Fitting a minibinder to the strands of a gecko galectin

The edge of a beta strand poses a double chemical problem. Its backbone needs hydrogen-bond partners in the right register, while the side chains beside it need neighbors of suitable shape and polarity. Here a 69-residue minibinder faces that problem at strands near the two ends of a galectin from the leopard gecko, Eublepharis macularius.

Target sequence: MANTLLIKNLKKDANSIQVMGNLTRGAKGFTLSLGADASNLLICFKPDLTNGVILCKYKTGGKDGPEMSYPSSSFTPGTAAKMSFSFIGTEVDTQVTVTLPDNTQFQFNSQVNLDYIAYILVEGDFVVQSVTMA

Starting binder: MKEKFDEDFKITIDGNEVIVGPRESDEELFSIILSDDVKDATIKYDKEENELEILINDGSKKFTQKLPK

Predicted structure:
């Protein structure tokens, strides 16, 4: 029932993705997933505003990788938010640098190695205004 | 050989889905699926930024894709 934006079948060799939008009033969390499809995700980025953390995992063949937790107070219900994801890949994994609305950063190591991002899904208490790929 | 996105594109609106493809083909390049019905969509190429820009519902949502050189 939450706000949803899905982009699929992208064929873009992108180094970064920026997402801008608005957290709803009383927002409790949202999920932003980047990958090849619903079963193969480079990162599932899940801010949990109730617990003040960001949960990140990857997904391969429908199976979740380890879930990492990062403390965060960068997301404030009822306000605008900008976040970005940049990628540095090796033969076996991808380092994702996440830039939060307050411009702080963390790195997430994904064991998923994709040729390109083909799938972007945003769902939950976040209303997307723009998606920029560069 | 690099592909360019410019006036050779078309947009098709199907309810809550915006479909982007080549002007001369029914092949889908990608699609954007919203939770609400799409009332309008436009596509333009920004020569200065070398970017394809898609505006949905009078610009209330924007998708931007930097094109390869």
């Amino acid at each position: 029932m939450a706000n949803t934006l899905l982009i699929k079948n992208l064929k873009k060799d992108a180094n970064s993705i920026q997402v801008m939008g608005n957290l709803t009033r009383g927002a409790k969390g949202f999920t932003l997933s980047l990958g090849a499809d619903a079963s193969n995700l480079l990162i599932c980025f899940k801010p949990d505003l109730t617990n003040g953390v960001i949960l990140c995992k990857y997904k391969t063949g429908g199976k979740d990788g380890p879930e990492m937790s990062y403390p965060s107070s960068s997301f404030t219900p009822g306000t605008a938010a900008k976040m970005s994801f940049s990628f540095i890949g090796t033969e076996v994994d991808t380092q994702v640098t996440v830039t939060l609305p307050d411009n702080t950063q963390f790195q997430f190591n994904s064991q998923v190695n994709l040729d390109y991002i083909a799938y972007i899904l945003v769902e939950g208490d976040f209303v997307v205004q723009s998606v920029t790929m560069a | 050989m690099k592909e360019k996105f410019d006036e050779d594109f078309k947009i098709t609106i199907d309810g809550n889905e915006v479909i982007v493809g080549p002007r001369e083909s029914d092949e889908e390049l990608f699609s954007i699926i919203l939770s609400d019905d799409v009332k309008d969509a436009t596509i333009k190429y920004d020569k200065e930024e070398n970017e394809l820009e898609i505006l949905i519902n009078d610009g209330s949502k924007k998708f931007t894709q930097k094109l390869p050189k």

All structures and binding outcomes here are computed, with no measured affinities behind them.

In the starting model, binder strand 4 and the loop after it pair with the target backbone at T4, L6 and K8. Binder strand 7 does the same at target Q129, V131 and M133. Each step applies substitutions chosen by a script to the baseline, the best design so far, and is compared with it.

Step 1, Q65L+K66P, gives a design predicted to bind more tightly, which becomes the baseline. On binder strand 7, Q65 lay against target K12, whereas leucine reaches the target's hydrophobic I7, L10 and M133. Proline gives up the backbone hydrogen bond from binder K66 to target M133, but rests against that methionine and target K12. Better nonpolar packing plausibly outweighs the lost bond, though neither substitution can be credited alone.

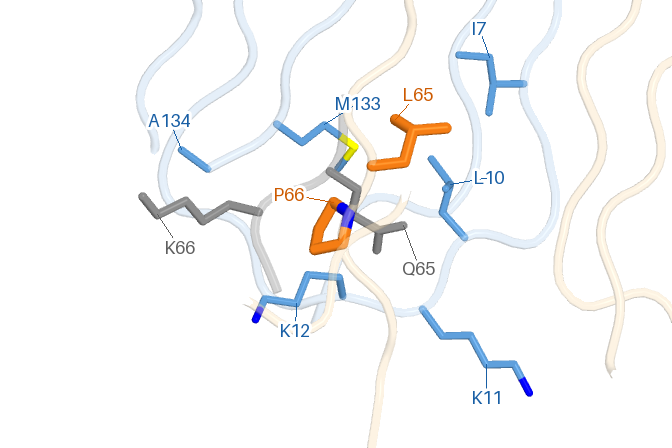
Q65L+K66P, with old side chains in gray, new ones in orange, and target I7, L10, K11, K12, M133 and A134 in blue. In every panel, a dashed line is a polar contact in that particular model; the text counts only contacts that most of the models share.

With S31I+F63Y+T64F, step 2 is predicted to bind much more weakly. In the baseline, binder S31 on strand 4 pairs with target K8. On strand 7, F63 meets target L5, I7 and V131, and T64 pairs with target V131 and M133. The variant cannot be placed reliably on the target. Extra bulk on both pairing strands may obstruct their approach, and the baseline stays.

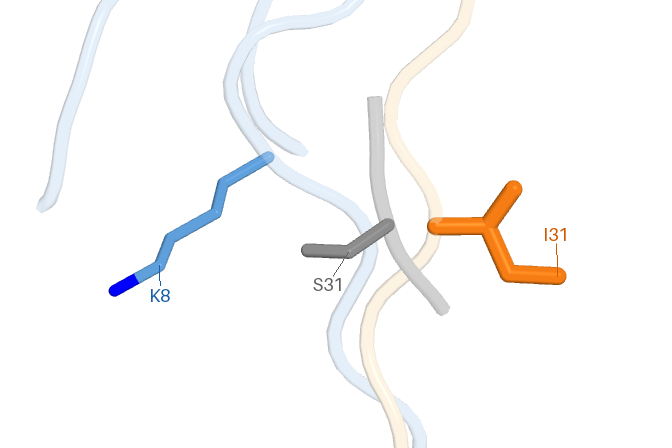
Binder substitution S31I beside target K8.

Step 3 tries E28D+L29S+P66K, which is predicted to bind much more weakly and is dropped. The binder's loop residue E28 had hydrogen-bonded to target N9, with L29 just brushing it, while P66 lay against target K12 and M133. No dependable pose emerges. The shorter aspartate might fail to reach, and restoring lysine might cost the proline's packing, but the effects cannot be separated.

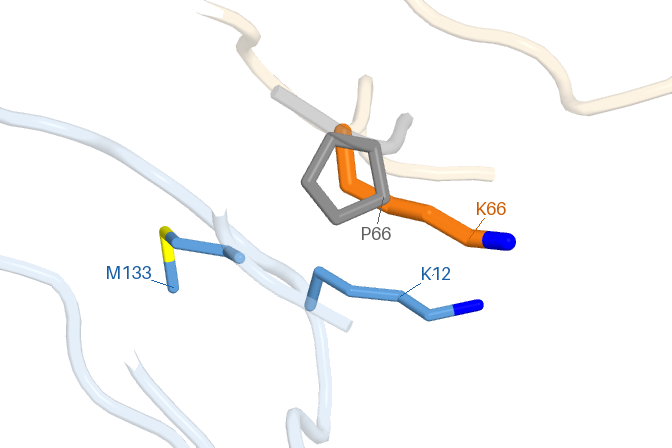
P66K near target K12 and M133, with the variant laid onto the earlier design's pose.

In step 4, I56L+N57D+D58G is predicted to bind more tightly and is carried forward. These binder positions, in strand 6 and the following loop, make no lasting target contact before or after. Elsewhere, binder S35 loses its packing against target T4, so the contacts do not explain the gain. Aspartate and glycine are common in tight turns and may suit this loop.

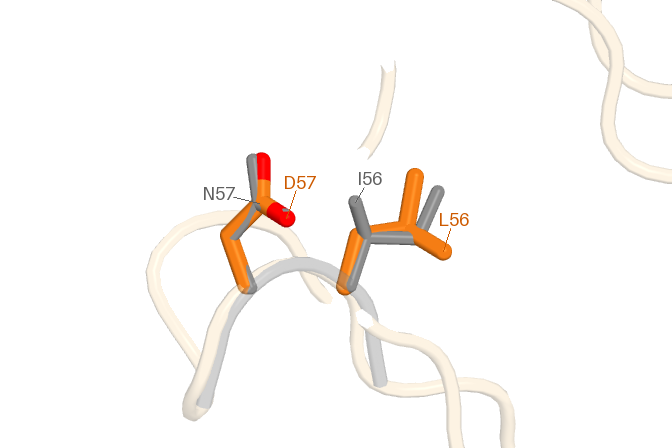
I56L+N57D in the binder, with no target residue close enough to be drawn.

Step 5 makes the single substitution S31V, and the result is predicted to bind much more weakly. Serine on binder strand 4 paired with the backbone of target K8; with valine, the whole placement becomes uncertain. Valine usually favors strands and has the same backbone groups, so its branched, nonpolar side chain is the likely problem. That could also apply to isoleucine in step 2. Serine stays.

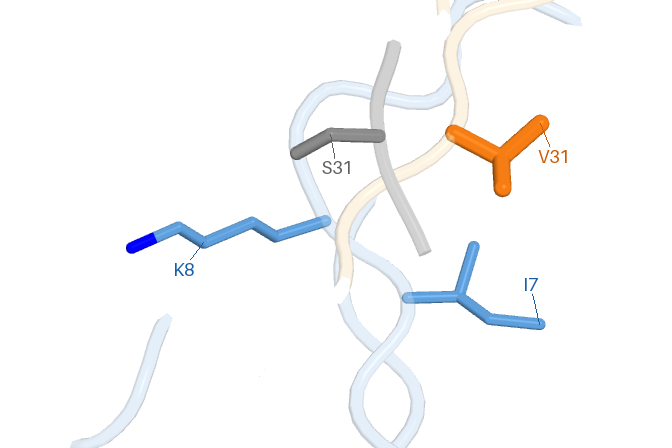
S31V alongside target I7 and K8.

The step 6 variant, L29Y+I33D+L65Q, is predicted to bind far more weakly and is set aside. Binder L29 only grazed target N9, but I33, also on strand 4, paired with target L6 and lay against both L6 and K8. Binder L65 touched target L10 and M133. There is no reliable new pose to inspect, though turning hydrophobic side chains into charged or polar ones could undermine both strands.

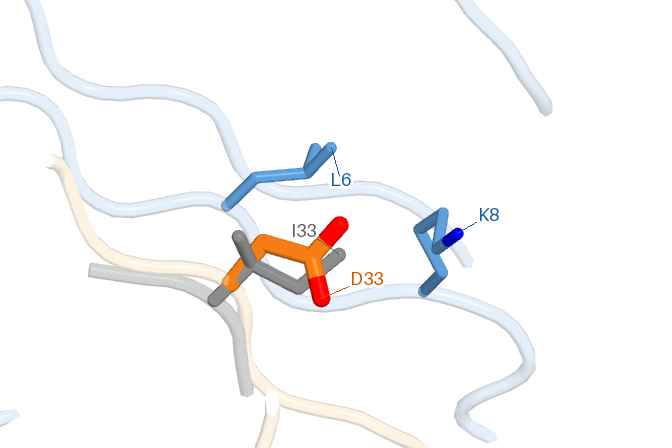
I33D with target L6 and K8.

For step 7, I32V+S60R+K61E is predicted to bind more weakly, leaving the baseline unchanged. On strand 4, valine keeps the contact with target I7, and on strand 7, arginine skims target Q129 as serine did. Binder K61, however, had donated a hydrogen bond to the backbone of target V128, which a charged glutamate side chain cannot do. Binder I33 also loses contact with target K8. Either loss may contribute.

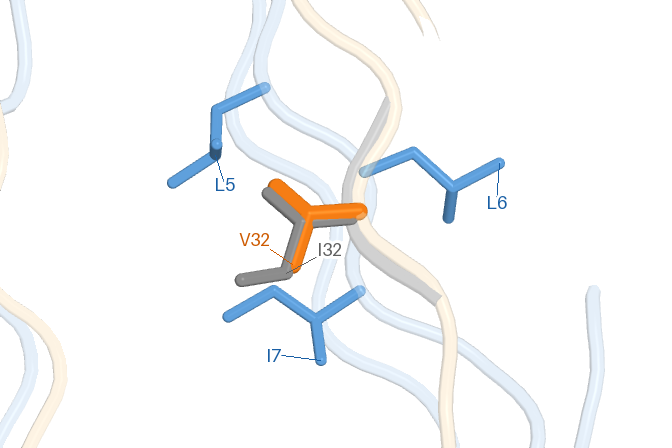
I32V next to target L5, L6 and I7.

Step 8 introduces F30R+I33V+P66L and is predicted to bind much more weakly, so it is not kept. All three binder positions provided packing: F30 against target L10, I33 against target L6 and K8, and P66 against target K12 and M133. The model finds no convincing arrangement afterward. An added charge, a shorter side chain and the loss of proline's rigidity are all possible causes.

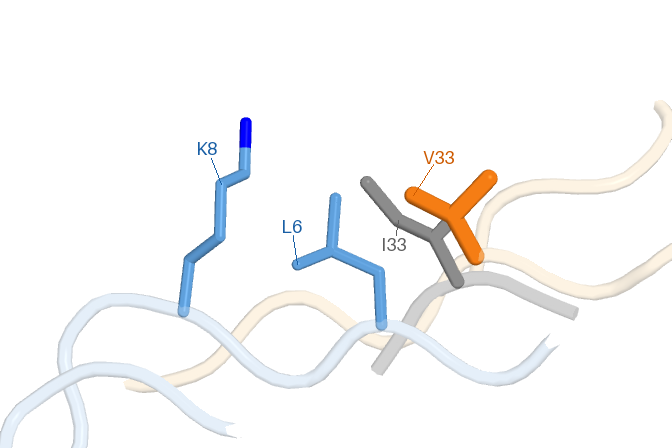
I33V beside target L6 and K8.

F30Q+S60I, in step 9, is predicted to bind much more weakly and is discarded. The phenylalanine on binder strand 4 rested on target L10, while glutamine makes only glancing contact with target K8 and L10. Binder position 60 remains marginal, and packing against target K8 passes from binder I33 to S31. Losing the ring against leucine seems the likelier cause, although it is not tested alone.

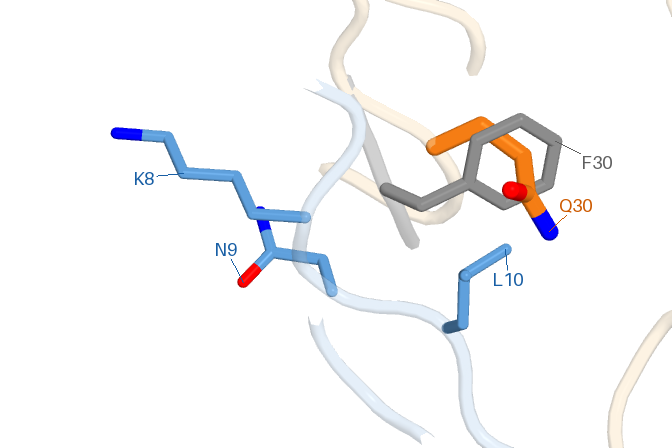
F30Q with target K8, N9 and L10.

Step 10 makes the single substitution I11A, and the result is predicted to bind more tightly. It becomes the baseline. Neither isoleucine nor alanine at this position on binder strand 2 holds a steady contact with the target. The smaller side chain may change how the binder's own fold settles, but the interface offers no explanation.

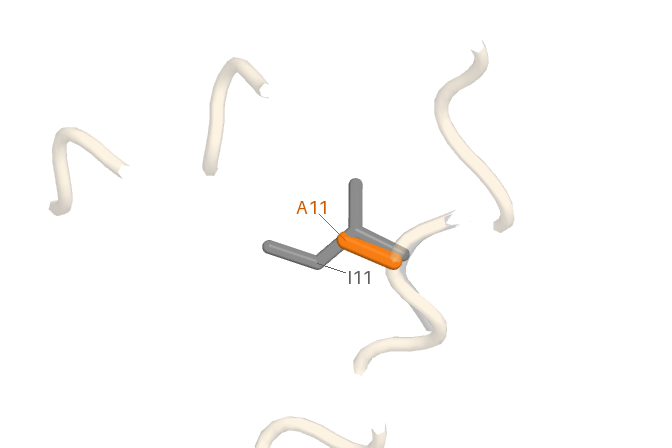
Binder substitution I11A, with no target residue near enough to be drawn.

In step 11, S31F+I33V is predicted to bind far more weakly, and the baseline holds. These strand 4 residues paired with target K8 and L6, respectively, and the variant has no trustworthy pose. A large ring at binder position 31 fits the pattern of isoleucine and valine there, suggesting poor tolerance for larger, nonpolar groups. The shortened side chain at binder position 33 may add to the cost.

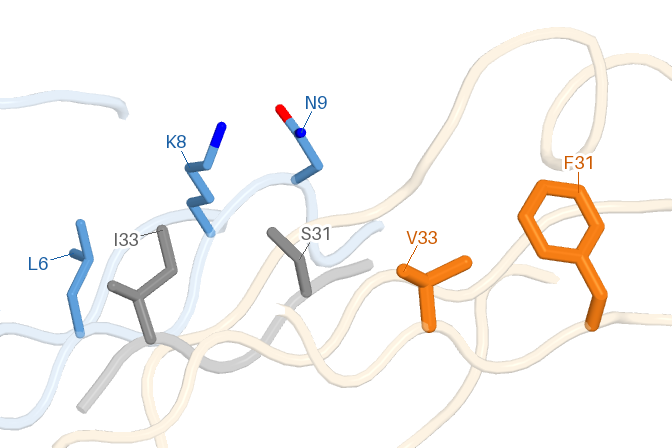
S31F+I33V near target L6, K8 and N9, with the variant laid onto the earlier design's pose.

Step 12 brings M1P+K4Y+F9Y, which is predicted to bind more tightly and is adopted. The positions lie in the binder's opening loop, strand 1 and strand 2. None engages the target consistently in either design, so any benefit is presumably indirect and cannot be assigned to one substitution.

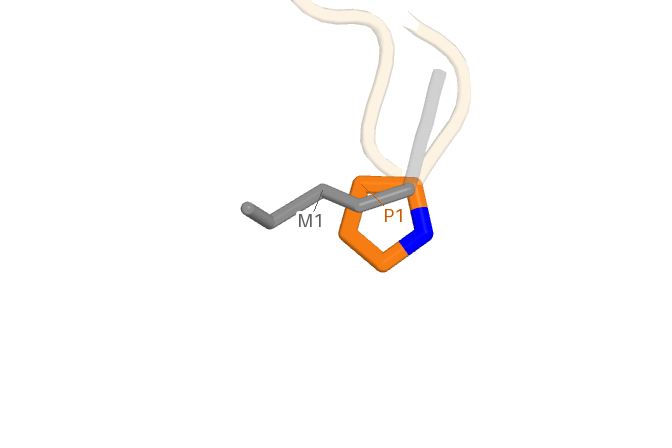
Binder substitution M1P, with no target residue within drawing range.

With F5Y+V20L, step 13 is predicted to bind more tightly and becomes the baseline. These residues on binder strands 1 and 3 have no stable target contact, old or new. Elsewhere, the binder's loop residue S35 gains a hydrogen bond to the backbone of target A2. A small adjustment of the fold may bring that loop into a better position.

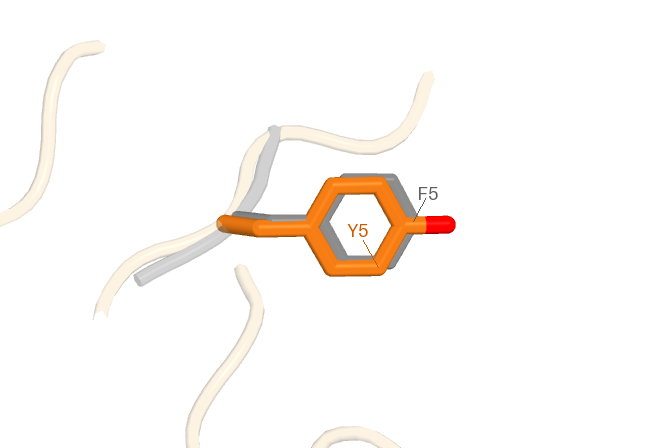
Binder substitution F5Y, with no target residue close enough to appear.

Step 14, I33Q+L65P, is predicted to bind much more weakly and is dropped. Glutamine keeps its backbone pairing and packing with target L6 but loses target K8. Proline loses the contacts that binder L65 made with target I7 and M133. The binder shifts, separating its I32 from target I7, its F63 from target L5 and its S35 from target A2. Proline may distort strand 7 here, even though it is accommodated one position later.

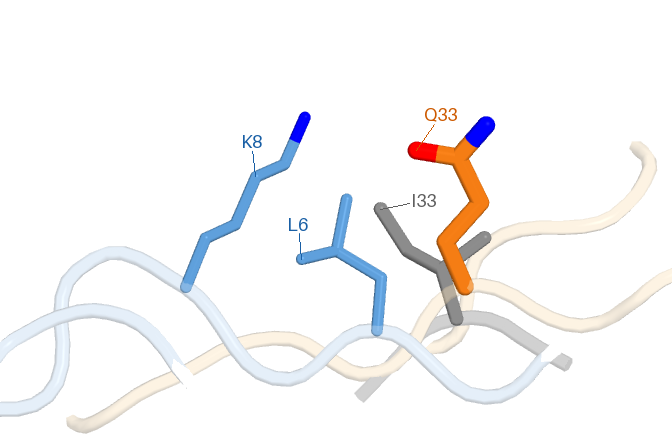
I33Q alongside target L6 and K8.

The step 15 pair, L34D+K61L, is predicted to bind more weakly and is not retained. Aspartate on binder strand 4 still touches target L5, but puts a charge where two leucines met. On strand 7, the new leucine lies against target L5, V128 and Q129, at the price of lysine's hydrogen bond to the V128 backbone. The bond from binder S35 to target A2 also goes. The added packing apparently does not cover these costs.

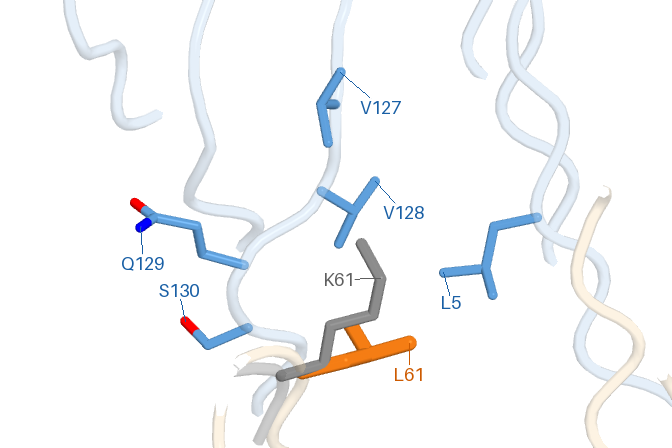
K61L among target L5, V127, V128, Q129 and S130.

In step 16, E51F+S60H+P66S is predicted to bind far more weakly, so the baseline stands. Binder positions 51, on strand 6, and 60 lose their faint contacts with target M133 and Q129. Serine trades proline's packing against target K12 and M133 for backbone bonds to target V131 and M133 and contact with T132. In the baseline those partners belong to binder T64, which suggests a slipped strand register. The shifted pose gains some packing elsewhere, but binder E28, I33 and L34 lose their holds on target N9, K8 and L5, respectively.

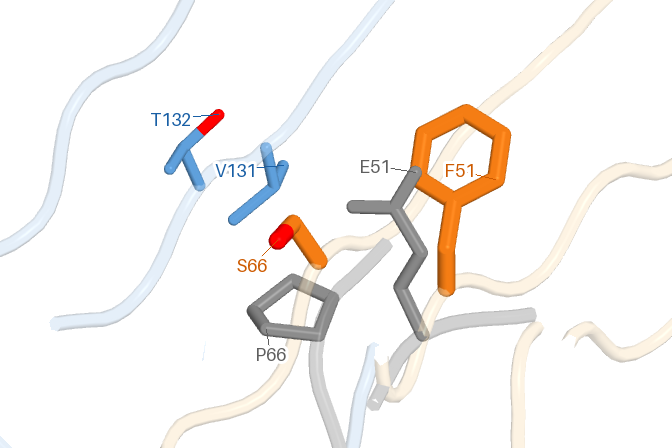
E51F+P66S near target V131 and T132, with the old binder laid onto the new pose.

Step 17 tries K61R+F63W, which is predicted to bind much more weakly and is set aside. On binder strand 7, arginine keeps only fleeting contacts where lysine bonded to the backbone of target V128. Tryptophan takes over that bond and touches target L5, V128 and Q129, but gives up phenylalanine's contacts with target I7 and V131. Binder K62 loses its pairing with target V131, and binder I33 and S35 lose target K8 and A2. The larger side chains may disturb the strand's fit despite their similar chemistry.

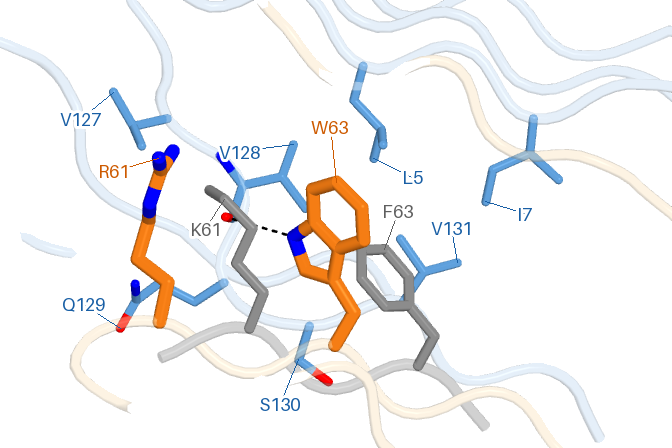
K61R+F63W with target L5, I7 and V127 through V131.

I33V+K62A, in step 18, is predicted to bind much more weakly and is not kept. Both binder positions retain their backbone pairing, 33 with target L6 and 62 with target Q129 and V131, but valine no longer reaches target K8. New contacts from binder F30, S35 and P68 to target N9, T4 and K11 do not rescue the design. The shorter reach may matter, as may removing the lysine side chain; the contacts do not fully explain so large a drop.

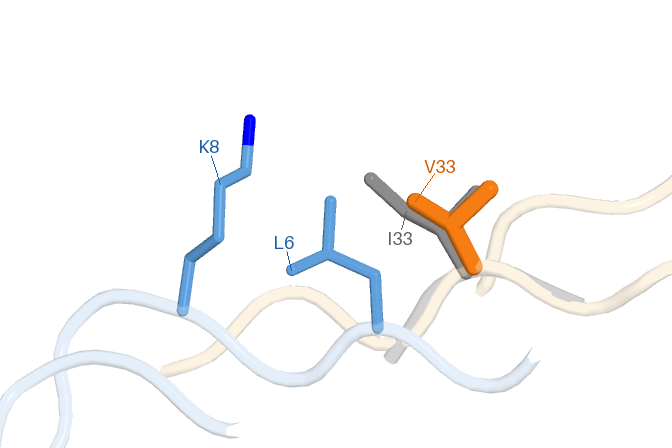
I33V next to target L6 and K8.

The best design overall is the baseline from step 13, which is predicted to bind much more tightly than the start and has a confidently modelled interface. It carries M1P+K4Y+F5Y+F9Y+I11A+V20L+I56L+N57D+D58G+Q65L+K66P, of which only the last two steadily touch the target.

Final binder: PKEYYDEDYKATIDGNEVILGPRESDEELFSIILSDDVKDATIKYDKEENELEILLDGGSKKFTLPLPK

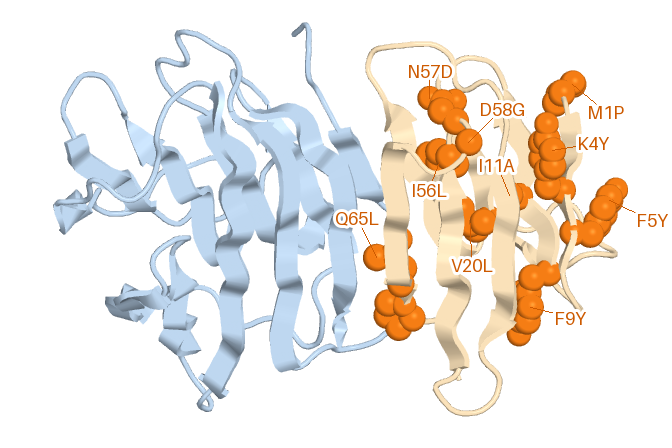
The whole final complex, with the target in pale blue, the binder in pale orange, and side chains that differ from the start as orange spheres.

For this target, the predictions favor a binder that pairs with both strands in register. Binder S31, I33 and S35 meet the target backbone at K8, L6 and T4, while binder K62 and T64 meet it at Q129, V131 and M133. Around that pairing they favor closely fitted hydrophobic side chains: binder F30 on target L10, I32 on target I7, I33 across target L6 and K8, L34 on target L5, and F63 among target L5, I7 and V131. Leucine and proline at binder positions 65 and 66 extend the packing over target M133 and K12. The favored polar contacts run from binder E28 to target N9, and from binder S35 and K61 to the target backbone at A2 and V128.

The clearest thing to avoid is a larger, nonpolar replacement for binder S31. Evidence from combined substitutions also argues against polar or charged residues at binder positions 30, 33, 34 and 65, a shorter side chain at 33, proline at 65, a larger ring at 63, and replacing K61 or P66. Once these interface positions are satisfied, the predictions favor leaving them intact and looking for further gains in the supporting fold.